Designing an antibody against an SHSP domain

The target is a small heat shock protein (SHSP) domain-containing protein from the TACK group of archaea. Its site lies on beta strands and mixes charged, aromatic and aliphatic side chains.

Target sequence: MVDQIKLSMDIPGVEKKNLELKVSEKTVIVRASAVIGKRNVHYYRRIDLPVEIDPDSVKARLTAGVLEITARIKPRGFREVTVE

Starting antibody Fv: VH: DVQLQESGPSLVKPSQTLSLTCSVTGDPVEGGGWSWIRKFPGNRLEYMGFVDSDGDTNYNPSLKSRISITRDTSKNQYYLDLNSVTTEDTATYYCANAGGEYWGQGTLVTVSA VL: DIVLTQSPATLSVTPGNSVSLSCRASQSVDDFLHWYQQKSHESPRLLIKYASERLSGIPSRFSGSGSGTDFTLSINSVETEDFGMYFCQQELYQPLTFGGGTKLEIK

All structures and binding outcomes here are computed, not measured. H: and L: mark the antibody's heavy and light chains, each numbered sequentially; unprefixed residues belong to the target. Each variant is made from, and compared with, the incumbent, the best design so far.

1. H:Phe50 rests against Tyr44 and Arg46, while L:Glu91 touches Ile29, pairs with Arg31 and hydrogen-bonds to Tyr44 and Arg46. How does a variant with H:p.Phe50Arg and L:p.Glu91Tyr compare with the incumbent? Its predicted affinity falls short, and no reliable pose emerges. Adding positive charge and removing negative charge near arginines may hurt, but neither edit is tested alone.

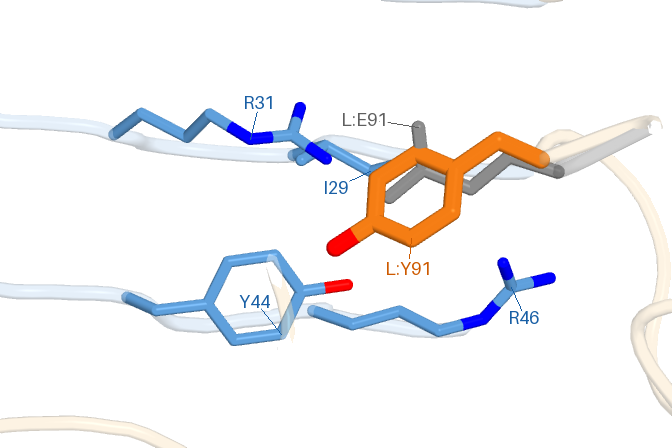
L:p.Glu91Tyr beside Ile29, Arg31, Tyr44 and Arg46, with the old side chain gray, the new one orange and target residues blue. Here and below, any dashes link polar atoms that lie close in one sampled model; the discussion ignores those that don't recur across predictions.

2. H:Gly99, in CDR-H3, grazes Arg31 and Tyr44. Does H:p.Gly99Phe weaken or strengthen the grip? It weakens it, by prediction, leaving the pose uncertain. Perhaps there is too little room for a ring.

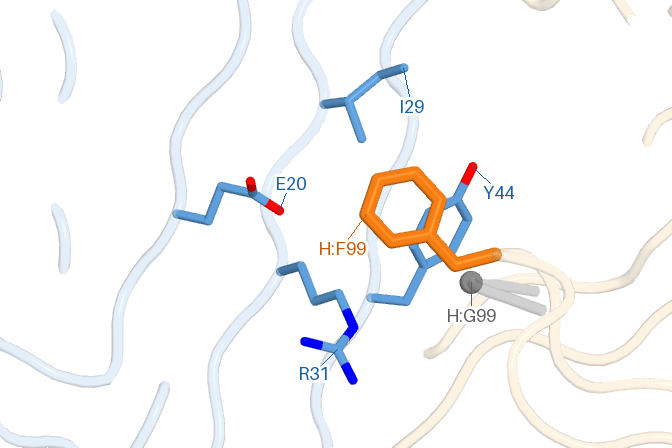
H:p.Gly99Phe with Glu20, Ile29, Arg31 and Tyr44.

3. L:Leu96, in CDR-L3, only brushes Arg46. How would binding shift with L:p.Leu96Glu? It is predicted to weaken, and the model settles on no clear arrangement. Although arginine is nearby, a carboxylate may be costly to bury here.

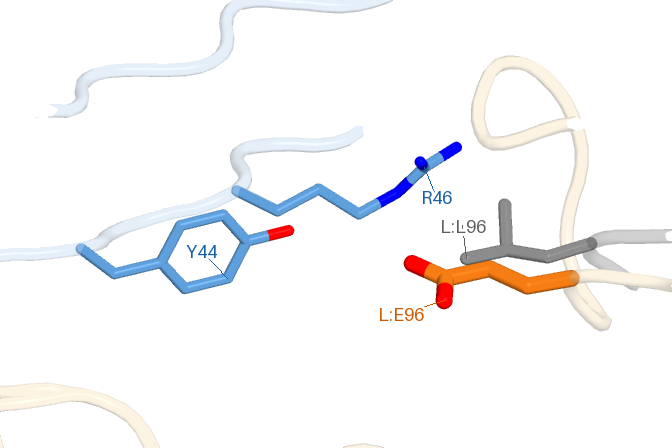
L:p.Leu96Glu with Tyr44 and Arg46.

4. Back at H:Gly99, lightly touching Arg31 and Tyr44, does H:p.Gly99Asp bind more tightly or more loosely? Neither; predicted binding is about the same, so the incumbent stays. H:Asp99 forms a salt bridge with Arg31, and the L:Leu92 backbone bonds to Thr27. However, L:Tyr50 stops packing against Arg31 and L:Gln94 loses its bond to Asp48, so gains and losses may cancel.

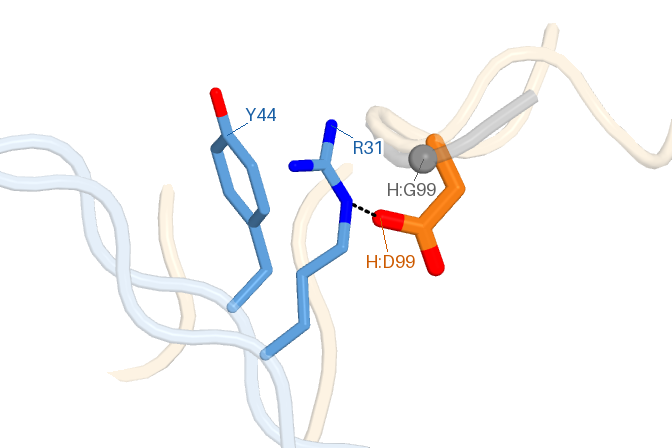
H:p.Gly99Asp with Arg31 and Tyr44.

5. H:Gly33, in CDR-H1, makes glancing contact with Tyr44. How does H:p.Gly33Phe compare in affinity? It is predicted to trail the incumbent, with no dependable pose. The ring could crowd the target strand or distort the loop.

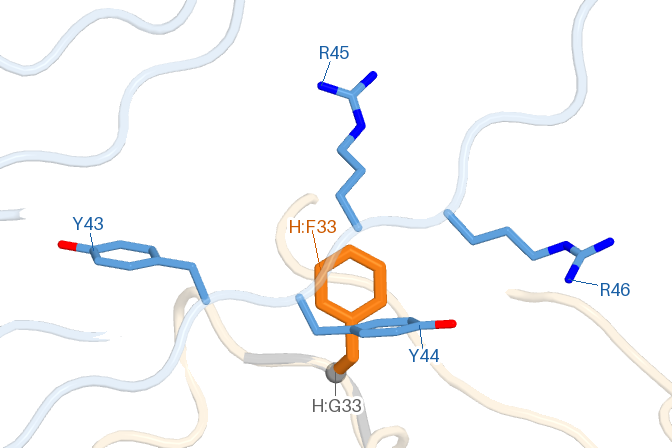
H:p.Gly33Phe with Tyr43, Tyr44, Arg45 and Arg46.

6. L:Phe32, in CDR-L1, lies across Lys22, Val23, Ser24 and Ile29. Does L:p.Phe32Pro loosen or tighten the hold? It loosens the predicted hold, and placement becomes uncertain. Proline removes the broad aromatic face, which probably matters, and also constrains the backbone.

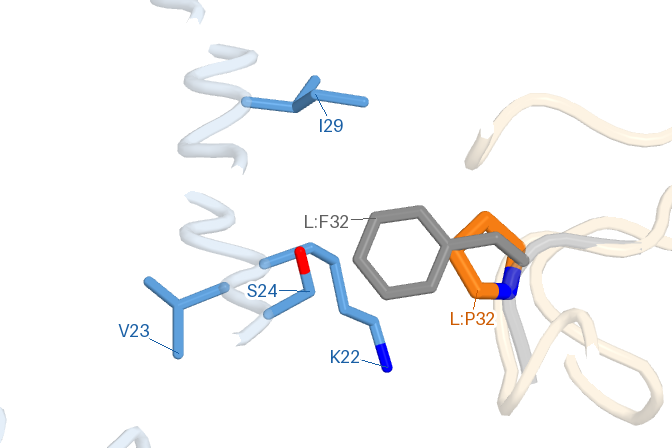
L:p.Phe32Pro with Lys22, Val23, Ser24 and Ile29.

7. Returning to L:Leu96 and its slight contact with Arg46, how would binding shift with L:p.Leu96Tyr? It is predicted to strengthen greatly, and this variant becomes the incumbent. L:Tyr96 packs against Arg46 and hydrogen-bonds to Tyr44. Elsewhere, L:His34 and the H:Gly99 backbone bond to Arg31, and H:Gly26 makes a backbone bond with Asn40, though H:Asp27 stops packing against His42. Tyrosine seems to supply reach and polarity without glutamate's charge.

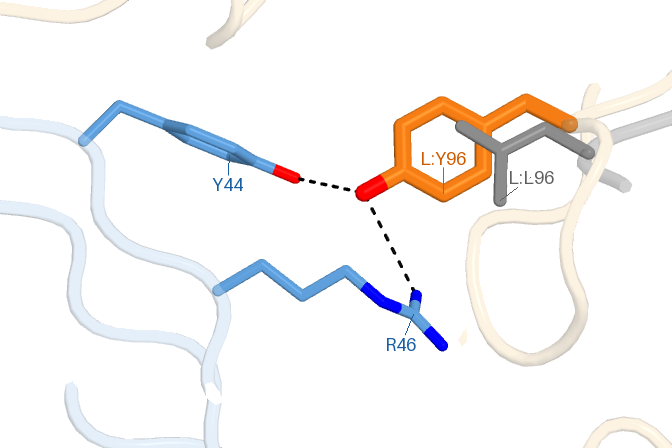
L:p.Leu96Tyr with Tyr44 and Arg46.

8. L:Leu92, in CDR-L3, bonds to Arg46 through its backbone. Does L:p.Leu92Trp bind more tightly or more loosely? Far more loosely, the prediction says, and without a trustworthy pose. Tryptophan could in principle keep that bond, so its bulk is the likelier problem.

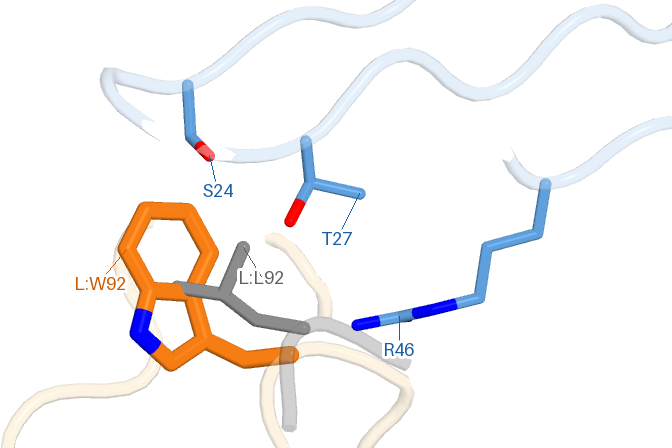
L:p.Leu92Trp with Ser24, Thr27 and Arg46.

9. L:Phe32 still covers Lys22, Val23, Ser24 and Ile29. How does L:p.Phe32Thr compare with the incumbent? Its predicted affinity falls far short, and its position is unresolved. A small polar side chain probably cannot span this patch.

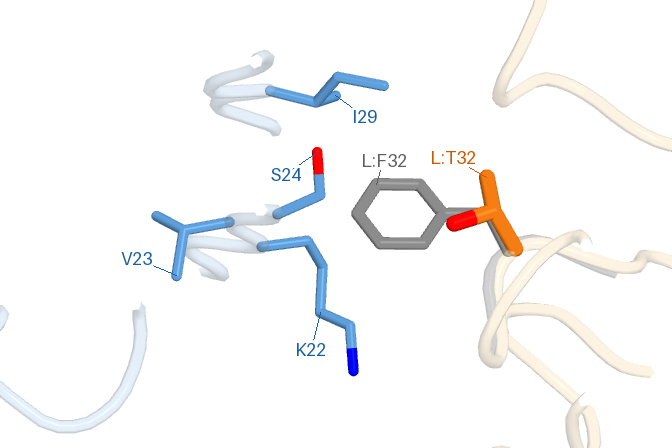
L:p.Phe32Thr with Lys22, Val23, Ser24 and Ile29.

10. H:Ser53, in CDR-H2, bonds to the Tyr44 backbone in the starting design but has no consistent contact in the incumbent. Does H:p.Ser53Thr weaken or strengthen the grip? It greatly strengthens the predicted grip and is carried forward. H:Thr53 packs against Tyr43 and Arg45 and bonds to the Tyr44 backbone through both side chain and backbone, while the H:Gly26 bond to Asn40 disappears. The added methyl group plausibly provides packing and steadies the hydroxyl.

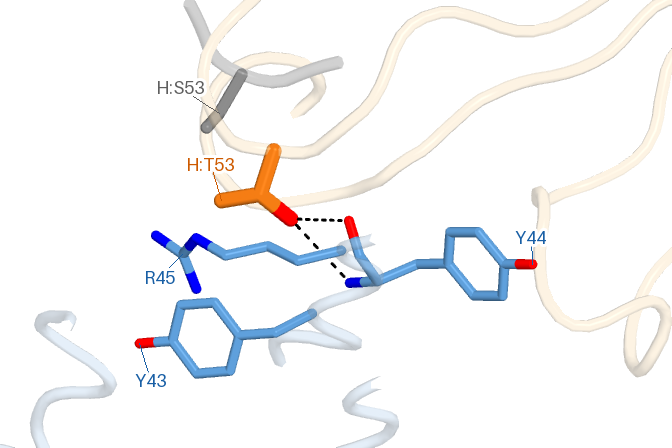
H:p.Ser53Thr with Tyr43, Tyr44 and Arg45.

11. H:Thr53 now lies along Tyr43, Tyr44 and Arg45, and L:Phe32 keeps its patch around Ile29. How would binding shift with H:p.Thr53Tyr and L:p.Phe32Asp together? It is predicted to weaken sharply, with no convincing pose. Losing the L:Phe32 ring could be enough, given earlier variants, so the effect of H:Tyr53 remains unknown.

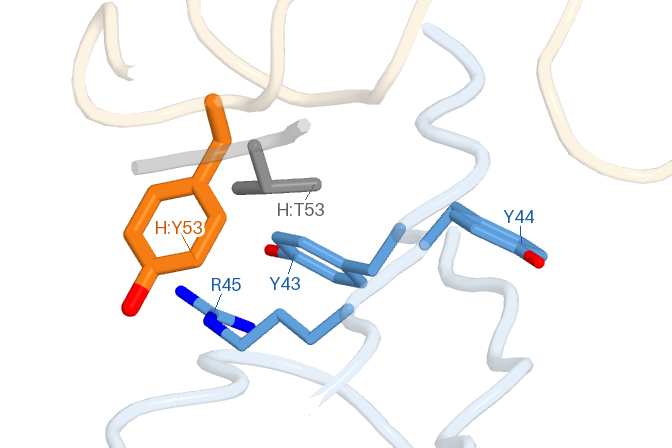
H:p.Thr53Tyr with Tyr43, Tyr44 and Arg45.

12. At L:Phe32, against Lys22, Val23, Ser24 and Ile29, does L:p.Phe32Leu bind more tightly or more loosely? Much more loosely in the computation, which finds no firm placement. Leucine is also hydrophobic, so the ring's size and flat shape appear important.

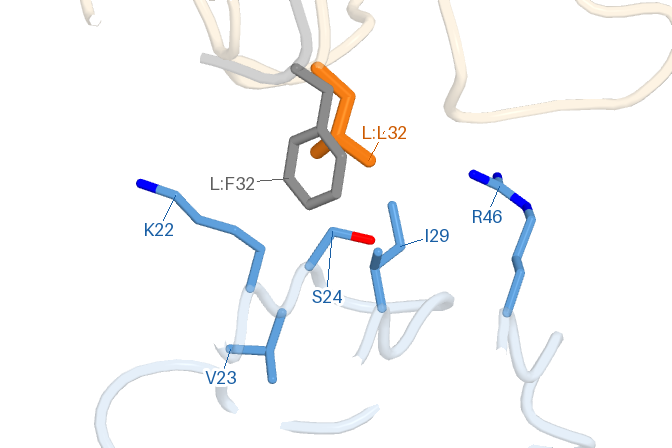
L:p.Phe32Leu with Lys22, Val23, Ser24, Ile29 and Arg46.

13. H:Gly31, in CDR-H1, skims Val41, His42 and Tyr43, and L:Asp30, in CDR-L1, scarcely reaches Ser24. How does a variant with H:p.Gly31Leu and L:p.Asp30Glu compare? It outperforms the incumbent in predicted affinity, and both edits are kept. H:Leu31 packs against Val41, and the longer L:Glu30 hydrogen-bonds to Ser24. Either or both could explain the gain.

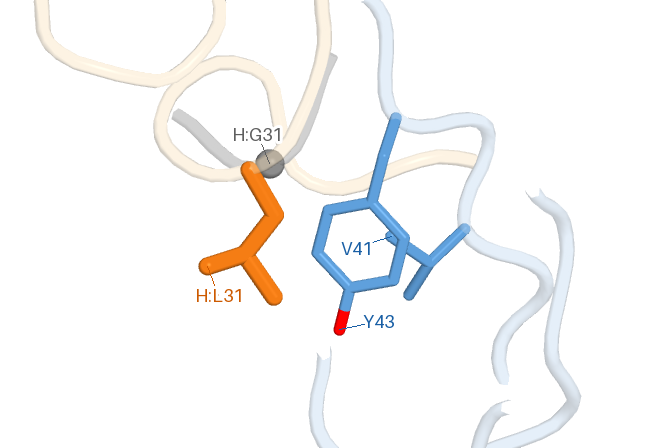
H:p.Gly31Leu with Val41 and Tyr43.

14. H:Gly32, in CDR-H1, just grazes His42. Does H:p.Gly32Gln weaken or strengthen the grip? It weakens the predicted grip considerably. H:Gln32 packs against His42 and H:Asp52 gains a salt bridge to Arg45, but H:Pro28 leaves Val41, and the bonds from L:Glu30 to Ser24 and L:His34 to Arg31 vanish. Losses on both chains suggest the antibody shifts to accommodate glutamine.

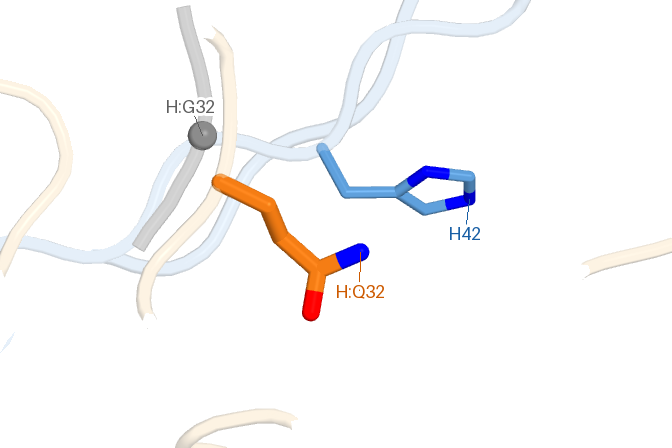
H:p.Gly32Gln with His42.

15. L:Leu92 still offers its backbone to Arg46. How would binding shift with L:p.Leu92Phe? It is predicted to weaken markedly. L:Phe92 keeps that bond and packs against Ser24, and H:Asp52 meets Arg45, but L:Glu30 loses its bond to Ser24 and L:Phe32 loses Val23. The ring may displace useful neighbours, a crowding that would also fit tryptophan's result.

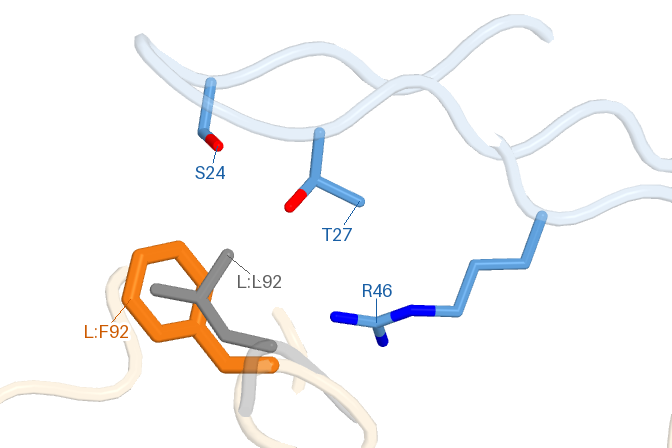
L:p.Leu92Phe with Ser24, Thr27 and Arg46.

The best design is variant 13, which carries L:p.Leu96Tyr, H:p.Ser53Thr, H:p.Gly31Leu and L:p.Asp30Glu. It is predicted to bind far better than the start, with a confidently modelled interface.

Final sequence: VH: DVQLQESGPSLVKPSQTLSLTCSVTGDPVELGGWSWIRKFPGNRLEYMGFVDTDGDTNYNPSLKSRISITRDTSKNQYYLDLNSVTTEDTATYYCANAGGEYWGQGTLVTVSA VL: DIVLTQSPATLSVTPGNSVSLSCRASQSVEDFLHWYQQKSHESPRLLIKYASERLSGIPSRFSGSGSGTDFTLSINSVETEDFGMYFCQQELYQPYTFGGGTKLEIK

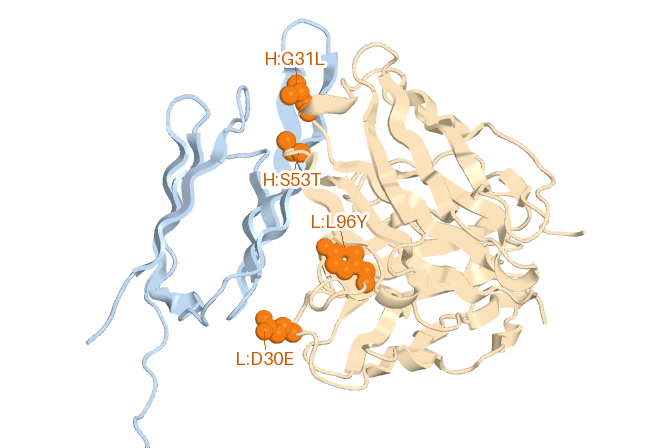
The whole final complex, with the target pale blue, the binder pale orange and side chains that differ from the start as orange spheres.

What does this target want? The predictions favor tyrosine at L:96 against Tyr44 and Arg46, threonine at H:53 along the Tyr44 backbone, and phenylalanine at L:32 over Lys22, Val23, Ser24 and Ile29. Leucine at H:31 and glutamate at L:30 are favored as a pair. The modelled interface also retains H:Phe50 on Tyr44 and Arg46, H:Asp27 on His42, and salt bridges from L:Glu91 to Arg31, H:Asp54 to Arg45, L:Asp31 to Lys22 and L:Lys49 to Glu20, though none is tested alone.

The predictions disfavor smaller residues at L:32, glutamate at L:96, glutamine at H:32, and the aromatic rings tried at H:33, H:99 and L:92. A new contact, even a salt bridge, may bring no predicted gain when existing ones are lost in exchange.